The surface this antibody Fv covered on survivin (baculoviral IAP repeat-containing protein 5) was a stretch of loops and strand rich in glutamate and aspartate, bordered by helices carrying several lysines and a histidine. The structures and binding effects described here are a model's predictions, plausible but never measured.

Target sequence: MGAPALPQIWQLYLKNYRIATFKNWPFLEDCACTPERMAEAGFIHCPTENEPDLAQCFFCFKELEGWEPDDNPIEEHRKHSPGCAFLTVKKQMEELTVSEFLKLDRQRAKNKIAKETNNKQKEFEETAKTTRQSIEQLAA

Starting Fv: VH: QVQLQESGPGLVKPSQTLSLTCSFSGFSFTTKSIAVGWIRQPSGKGLEWLAHIRPQGYARYNPSLKSRLTISKDTSKNQVSLKITSVTAADTAVYFCARILIRTRLFDSWGQGTLVTVSS VL: DIQMTQSTSSLSASVGDRVTITCRASQSIYGNVNWYQQKPGKAVKLLIYWADELQSGVPSRFSGSGSGTDYTLTISSLQQEDFATYFCQQYYERPVTFGQGTKLEIK

In silico complex, binder last:
Amino acid sequence: MGAPALPQIWQLYLKNYRIATFKNWPFLEDCACTPERMAEAGFIHCPTENEPDLAQCFFCFKELEGWEPDDNPIEEHRKHSPGCAFLTVKKQMEELTVSEFLKLDRQRAKNKIAKETNNKQKEFEETAKTTRQSIEQLAA
Amino acid sequence: QVQLQESGPGLVKPSQTLSLTCSFSGFSFTTKSIAVGWIRQPSGKGLEWLAHIRPQGYARYNPSLKSRLTISKDTSKNQVSLKITSVTAADTAVYFCARILIRTRLFDSWGQGTLVTVSS
Amino acid sequence: DIQMTQSTSSLSASVGDRVTITCRASQSIYGNVNWYQQKPGKAVKLLIYWADELQSGVPSRFSGSGSGTDYTLTISSLQQEDFATYFCQQYYERPVTFGQGTKLEIK
């Protein structure tokens, strides 16, 4: 990988940056799902007030919550998002050629675009549904 | 043996608040990996998830209905309650409560359901 | 939201038949699908989780399969007690969504 001035989005390819996202994570010792092991599996911590243990893969954007101490993060990731290309990379990120990295990052970017498009469509569909219901009530 | 049972008013007038209670037994509502939640089914239509609450009090709501829903728990009574404000005929449905495994959003045990009719 | 479509709303069959019920997701969901059985006035019953894992206490004549966007529930030899409505449910994205149901009726 490049110098310390990496774009923020590419920093998440480095495990230590993913580990740093785990704040107030409850599984620190005597657990299979420690921050280090969560990060090794590609997860970052994305807590909200009502979702304190929400974790998301930085690459495929799959979200998982309801973590328990005995959970194996890599196995849970593979089980719930088996198509994630990050799971198939055998090399350390520092060992990838520029060409190999850009091919991998192209897939991550496609995953992000797909997720953002789906969110926008959900917002549109919710607005259309609410609007139709309001129109129906006014016409009744 | 895990059991859940819904109770509700049967009939509610438009614009009023619908209140439902789920009483359950056969599991501890202290396990962090579970929740209890509500699903509804209008006559002849599909199932719609409404809300759930985790033992710690973390509540989640269906975004399309969030402004009208409130879910709460009473751990000492093994109960979870749902309120739906400003009801209309569209809220007429059978209402189910269920235990949910949060990781997979698996509804592994359901109540028998209670019919609520919204009619003037 | 991910739409779950069960294109067949009603299906007629006889005892002993092999029945297949289909469910299509509006995007790939990678096996993040569960199946349920509903009978009038009864608690809904979980049958299959994780696309193909049989829930404890469910008869082995039930099975699940599929990948990508297309998933199926199969009953290998239909029994009298299997006449019910069957729903699929995705959990790949929040919020969870259910199919509209397929009612299996006696011929």
């Amino acid at each position: 990988m490049g110098a310390p001035a990496l774009p923020q989005i590419w920093q998440l390819y480095l495990k230590n940056y993913r580990i740093a996202t785990f704040k107030n994570w409850p599984f620190l010792e005597d657990c299979a799902c420690t921050p280090e092991r969560m990060a090794e599996a590609g997860f970052i911590h994305c807590p909200t007030e009502n979702e304190p243990d929400l974790a998301q893969c930085f690459f495929c954007f799959k979200e998982l919550e309801g973590w328990e101490p005995d959970d194996n993060p890599i196995e849970e990731h593979r089980k719930h998002s088996p198509g994630c290309a990050f799971l198939t990379v055998k090399k350390q990120m520092e060992e990838l050629t520029v060409s190999e990295f850009l091919k991998l990052d192209r897939q991550r970017a496609k995953n992000k675009i797909a997720k953002e498009t789906n969110n926008k469509q959900k917002e549109f569909e919710e607005t259309a549904k609410t609007t139709r219901q309001s129109i129906e009530q006014l016409a009744a | 043996q895990v059991q859940l049972q819904e109770s509700g008013p049967g009939l509610v007038k438009p614009s009023q608040t619908l209140s439902l209670t789920c009483s359950f037994s056969g599991f501890s509502f202290t396990t962090k990996s579970i929740a209890v939640g509500w699903i509804r089914q209008p006559s002849g239509k599909g199932l719609e998830w409404l809300a759930h609450i985790r033992p710690q009090g973390y509540a989640r709501y269906n975004p399309s209905l969030k402004s009208r829903l409130t879910i709460s728990k009473d751990t000492s009574k093994n109960q979870v309650s749902l309120k739906i404000t400003s009801v209309t005929a569209a809220d007429t449905a059978v209402y189910f409560c269920a235990r949910i495994l949060i990781r997979t959003r698996l509804f592994d045990s359901w109540g028998q359901g209670t019919l609520v009719t919204v009619s003037s | 939201d991910i739409q779950m479509t069960q294109s067949t709303s009603s299906l007629s069959a006889s005892v002993g038949d092999r029945v297949t019920i289909t469910c299509r997701a509006s995007q790939s969901i990678y096996g993040n699908v569960n199946w349920y059985q509903q009978k009038p006035g009864k608690a809904v019953k979980l049958l299959i989780y994780w696309a193909d894992e049989l829930q404890s206490g469910v008869p082995s004549r039930f099975s699940g399969s599929g990948s990508g966007t297309d998933y199926t529930l199969t009953i290998s030899s239909l029994q009298q007690e299997d006449f019910a409505t069957y729903f699929c449910q995705q959990y790949y994205e929040r919020p969870v969504t259910f199919g509209q149901g397929t009612k299996l009726e006696i011929k």

Numbering runs sequentially along each chain. Binder residues are marked VH or VL, and unmarked residues belong to the target.

The first design, VH Arg54Ser in CDR-H2, had weaker predicted binding than the start. The arginine had formed salt bridges with Asp53 and Glu65, and with serine the Fv could not be placed reliably. A short, neutral side chain presumably could not replace those charge pairs.

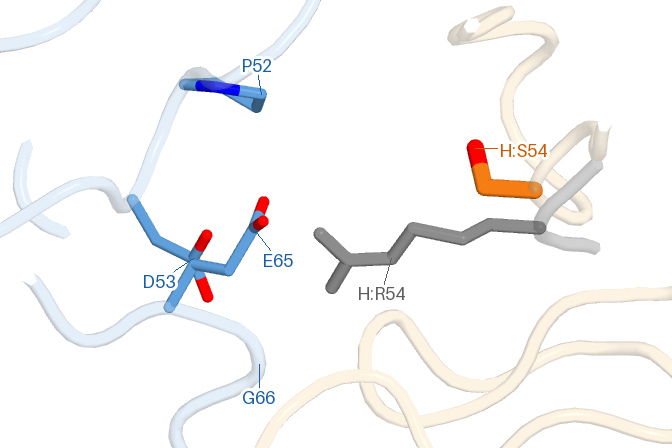
VH Arg54Ser near Asp53 and Glu65, with the old side chain in gray, the new one in orange and target residues in blue. These views use one predicted model apiece and draw its polar contacts as dashes; the discussion ignores those that don't recur across predictions.

Pairing VH Ala59Thr in CDR-H2 with VL Trp50Gln in CDR-L2 left predicted binding essentially unchanged. VH Thr59 kept the hydrogen bond to Asn50, which came from the binder's backbone. VL Gln50 still lay against His80 but lost the tryptophan's contact with Lys79, and VL Asp1 came away from Lys122. The large ring seemed dispensable, but neither swap was kept.

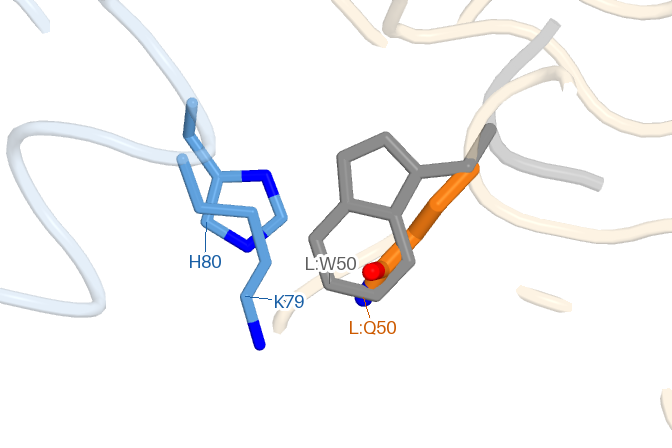
VL Trp50Gln beside Lys79 and His80.

VH Arg103Ser in CDR-H3, together with VL Trp50Tyr, lowered predicted affinity. The arginine had rested against Leu64 and Trp67, hydrogen-bonded to the backbone of Glu65 and Gly66, and paired with Asp71 and Glu76. The variant had no dependable binding geometry. Losing that network was the likelier cause, although this design did not separate the swaps.

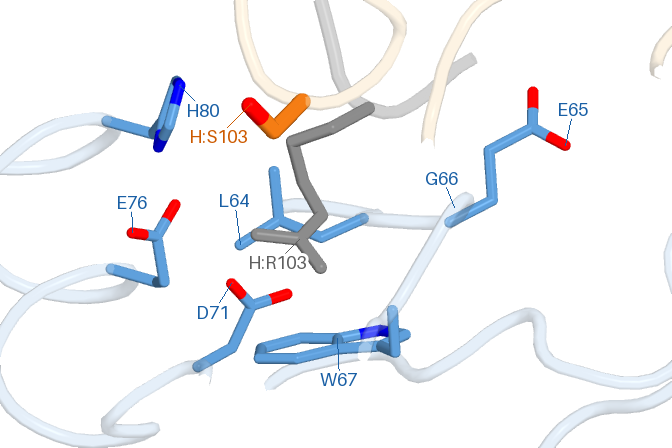
VH Arg103Ser among Leu64, Trp67, Asp71 and Glu76.

With VH Thr31Gln in CDR-H1, predicted affinity stayed about level. The threonine had only grazed Glu68, and the longer glutamine found no lasting partner, as might be expected at the rim of an interface. The start remained the best design so far.

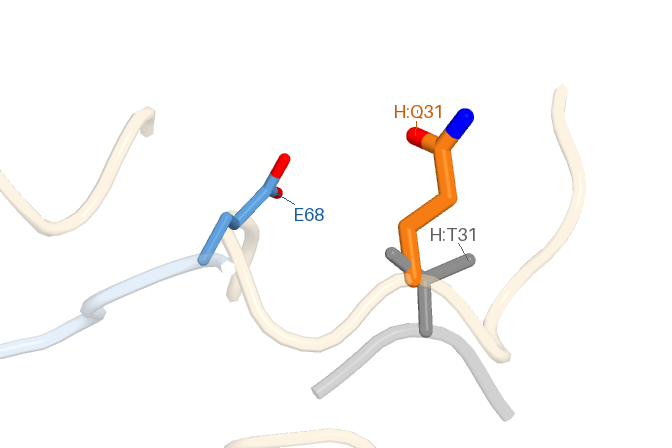
VH Thr31Gln next to Glu68.

The next design combined VH Ala59Pro with VL Asn32Gln in CDR-L1, and predicted binding was much stronger. The proline kept the backbone hydrogen bond to Asn50 and also nestled against that residue. VL Gln32 lost the asparagine's hydrogen bond to Lys62, retained the one to the His80 backbone, and added packing against His80.

Farther away, VH Pro63 met Glu126, VH Ser64 met Lys129, and VL Asp1 traded its Lys122 contact for a backbone hydrogen bond to Glu125. Proline may have stiffened CDR-H2 while glutamine's extra length improved the fit, but neither could be credited alone. Both were carried forward.

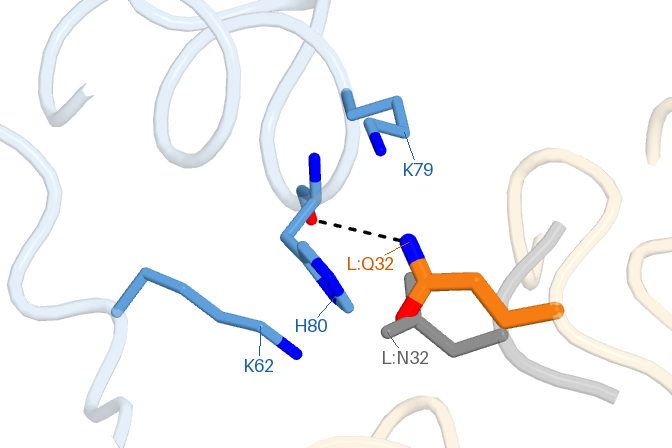
VL Asn32Gln with Lys62, Lys79 and His80.

Adding VL Gln32Glu and, in CDR-L3, VL Arg94Ser made little difference to predicted binding. The arginine had formed salt bridges with Glu51, Glu63 and Glu65 and a backbone hydrogen bond to Lys122, whereas serine merely brushed Lys122. Contacts with Pro82, Glu126 and Lys129 also disappeared. VL Glu32 gained a salt bridge to Lys62, which may have offset those losses, or the arginine may have mattered less than its contacts suggested. The pair was dropped.

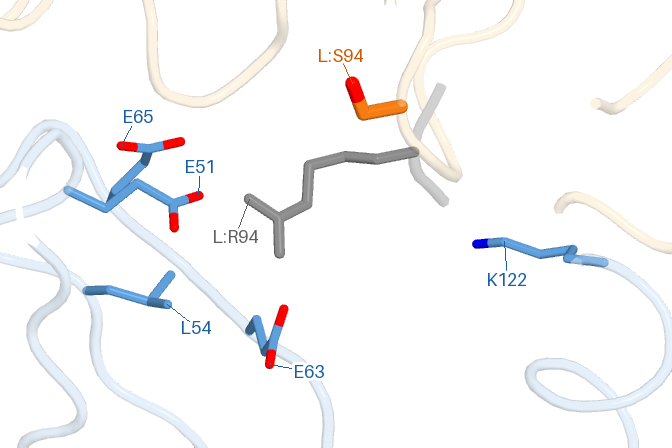
VL Arg94Ser near Glu51, Glu63, Glu65 and Lys122.

VH Gln56Lys in CDR-H2 left predicted affinity about the same and was not retained. Neither side chain held on to the target, so the added positive charge apparently had no partner. Elsewhere, VH Ser33 gained a backbone hydrogen bond to Glu68 while VH Pro63 lost touch with Glu126.

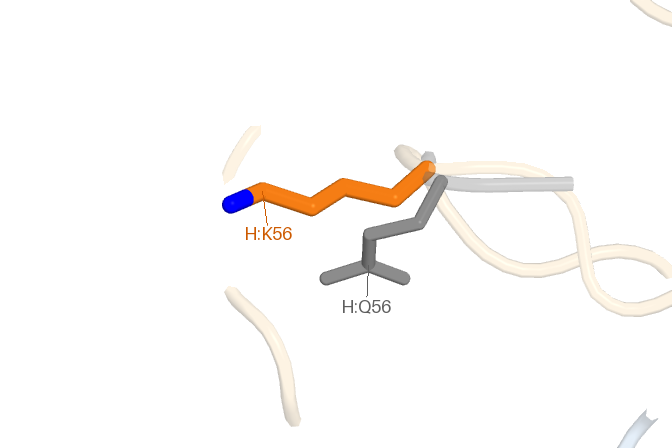
VH Gln56Lys, with no target residue close enough to be drawn.

VH Arg60Lys in CDR-H2 plus VH Thr104Asn in CDR-H3 improved predicted binding. The lysine preserved the packing and salt bridge with Glu51 but gave up the bridge to Glu65. The asparagine hydrogen-bonded to His80, which threonine had hardly reached. That new bond was a plausible source of the gain, though the swaps were only tested together. This became the best design so far.

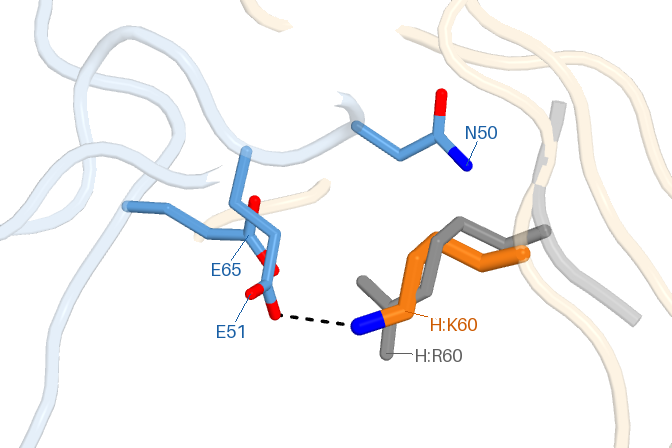
VH Arg60Lys alongside Asn50, Glu51 and Glu65.

When VH Lys60His was combined with VH Arg103Tyr, predicted binding was far weaker. No trustworthy complex emerged, so the new contacts could not be read. Both swaps removed a positive charge from acidic partners: Glu51 for the lysine, and Asp71 and Glu76 for the arginine. Tyrosine and a mostly neutral histidine were probably poor substitutes.

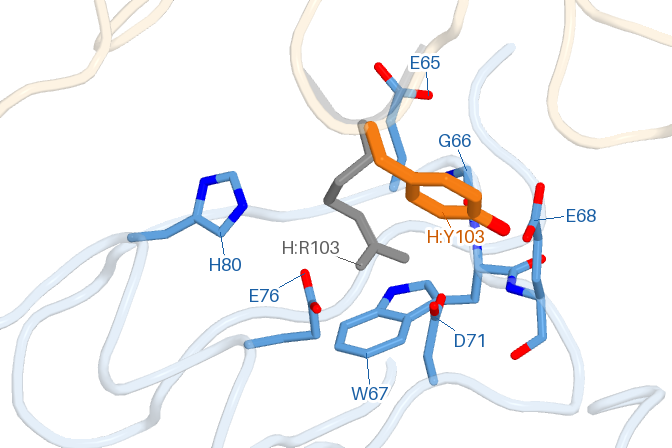
VH Arg103Tyr laid onto the earlier design's pose, near Trp67, Asp71, Glu76 and His80.

VH Arg54Ile sharply reduced predicted binding. Isoleucine made no persistent contact, so the bridges to Asp53 and Glu65 were gone, and a new backbone hydrogen bond from VH Ser64 to Glu126 evidently did not compensate. A small polar residue and a hydrophobic one had now both fared worse here, pointing to a need for arginine's charge and reach.

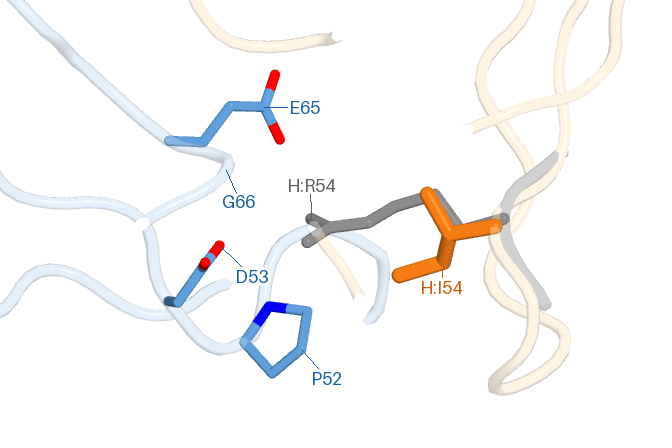
VH Arg54Ile beside Pro52, Asp53, Glu65 and Gly66.

For VL Tyr30Asn in CDR-L1, predicted binding was roughly unchanged. The tyrosine had leaned on Pro82, while asparagine only skimmed it, suggesting that the ring contributed little. The swap was not kept.

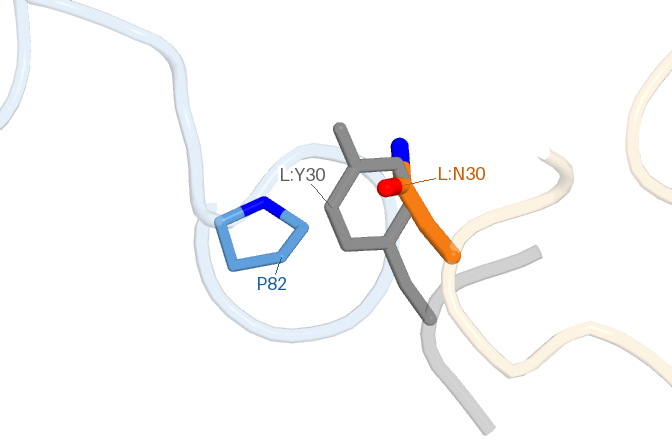
VL Tyr30Asn next to Pro82.

VL Tyr91Phe in CDR-L3 gave higher predicted affinity and was carried forward. Both rings made only glancing contact with His80, so the contacts did not explain the gain. Removing the hydroxyl might have eased local packing or lowered the cost of shedding water, but that is conjecture.

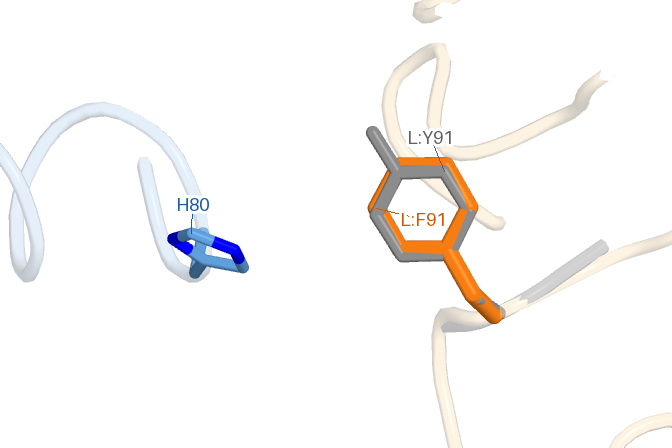
VL Tyr91Phe near His80.

VH Arg103Tyr on its own made predicted affinity much lower, and the Fv had no reliable placement. This isolated the swap from its earlier pairing with VH Lys60His and showed that it was enough for a large loss. Tyrosine could in principle pack against Trp67 and His80, but it probably could not also satisfy the backbone of Glu65 and Gly66 and the charges of Asp71 and Glu76.

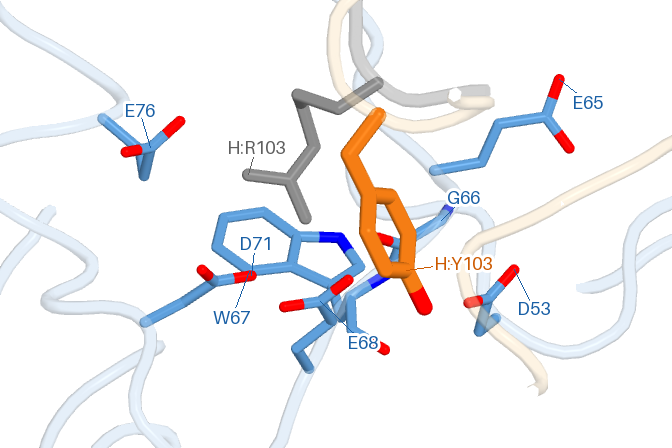
VH Arg103Tyr superimposed on the earlier design's pose, with Glu65, Gly66, Trp67, Asp71 and Glu76.

After VH Arg105Tyr in CDR-H3, predicted binding held about steady. A hydrogen bond to Glu65 replaced the salt bridge, while VH Lys60 picked up its own bridge to Glu65 and VH Thr88 touched Gln137. With other basic residues serving Glu65, this arginine appeared replaceable. The best design so far stayed as it was.

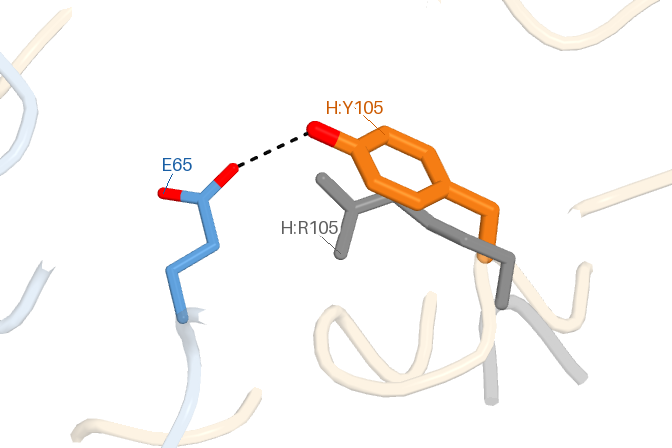
VH Arg105Tyr beside Glu65.

VL Tyr30Asp produced stronger predicted binding and was kept. Aspartate maintained the packing against Pro82, and nearby VL Gln32 gained a hydrogen bond to Lys62. Since the similarly sized asparagine had brought no benefit, the negative charge was the likely difference. It may have suited the neighborhood of Lys62 and Lys79, although it formed no salt bridge.

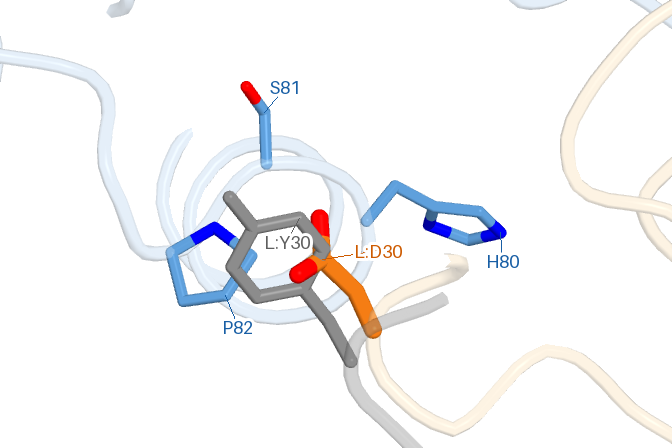
VL Tyr30Asp with His80, Ser81 and Pro82.

That design was the best overall, with a confidently modelled interface and far stronger predicted binding than the start. It carried VH Ala59Pro, VH Arg60Lys, VH Thr104Asn, VL Tyr30Asp, VL Asn32Gln and VL Tyr91Phe.

Its sequence: VH: QVQLQESGPGLVKPSQTLSLTCSFSGFSFTTKSIAVGWIRQPSGKGLEWLAHIRPQGYPKYNPSLKSRLTISKDTSKNQVSLKITSVTAADTAVYFCARILIRNRLFDSWGQGTLVTVSS VL: DIQMTQSTSSLSASVGDRVTITCRASQSIDGQVNWYQQKPGKAVKLLIYWADELQSGVPSRFSGSGSGTDYTLTISSLQQEDFATYFCQQFYERPVTFGQGTKLEIK

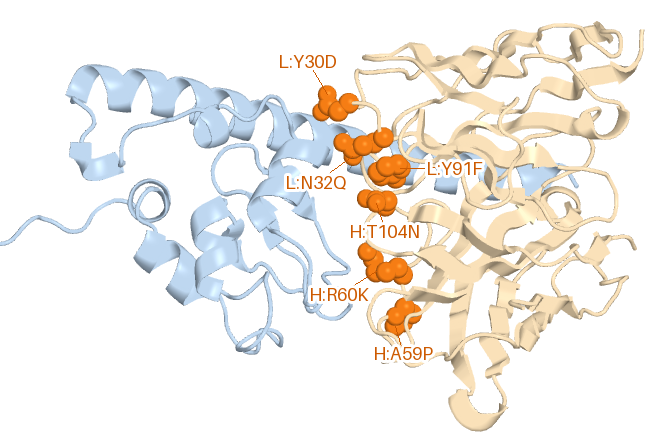
The whole final complex, with the target in pale blue, the binder in pale orange and side chains that differ from the start as orange spheres.

Above all, the predictions favored long, positive side chains placed directly against the target's acids: arginine at VH 54 for Asp53 and Glu65, and arginine at VH 103 for Asp71, Glu76 and the adjacent loop backbone. Every neutral replacement tried at those positions came with weaker predicted binding, so such swaps are the ones to avoid. Charge mattered less elsewhere, since VH 105 accepted tyrosine, VL 94 accepted serine alongside VL Glu32, and a lysine at VH 56 added nothing.

Around those anchors, the favored designs had proline at VH 59 against Asn50, lysine at VH 60 against Glu51, and amide side chains at VH 104 and VL 32 hydrogen-bonding to His80, though each arrived as half of a pair. On the His80 and Pro82 side, the predictions preferred phenylalanine at VL 91 and a small acidic residue at VL 30 over tyrosine at either position.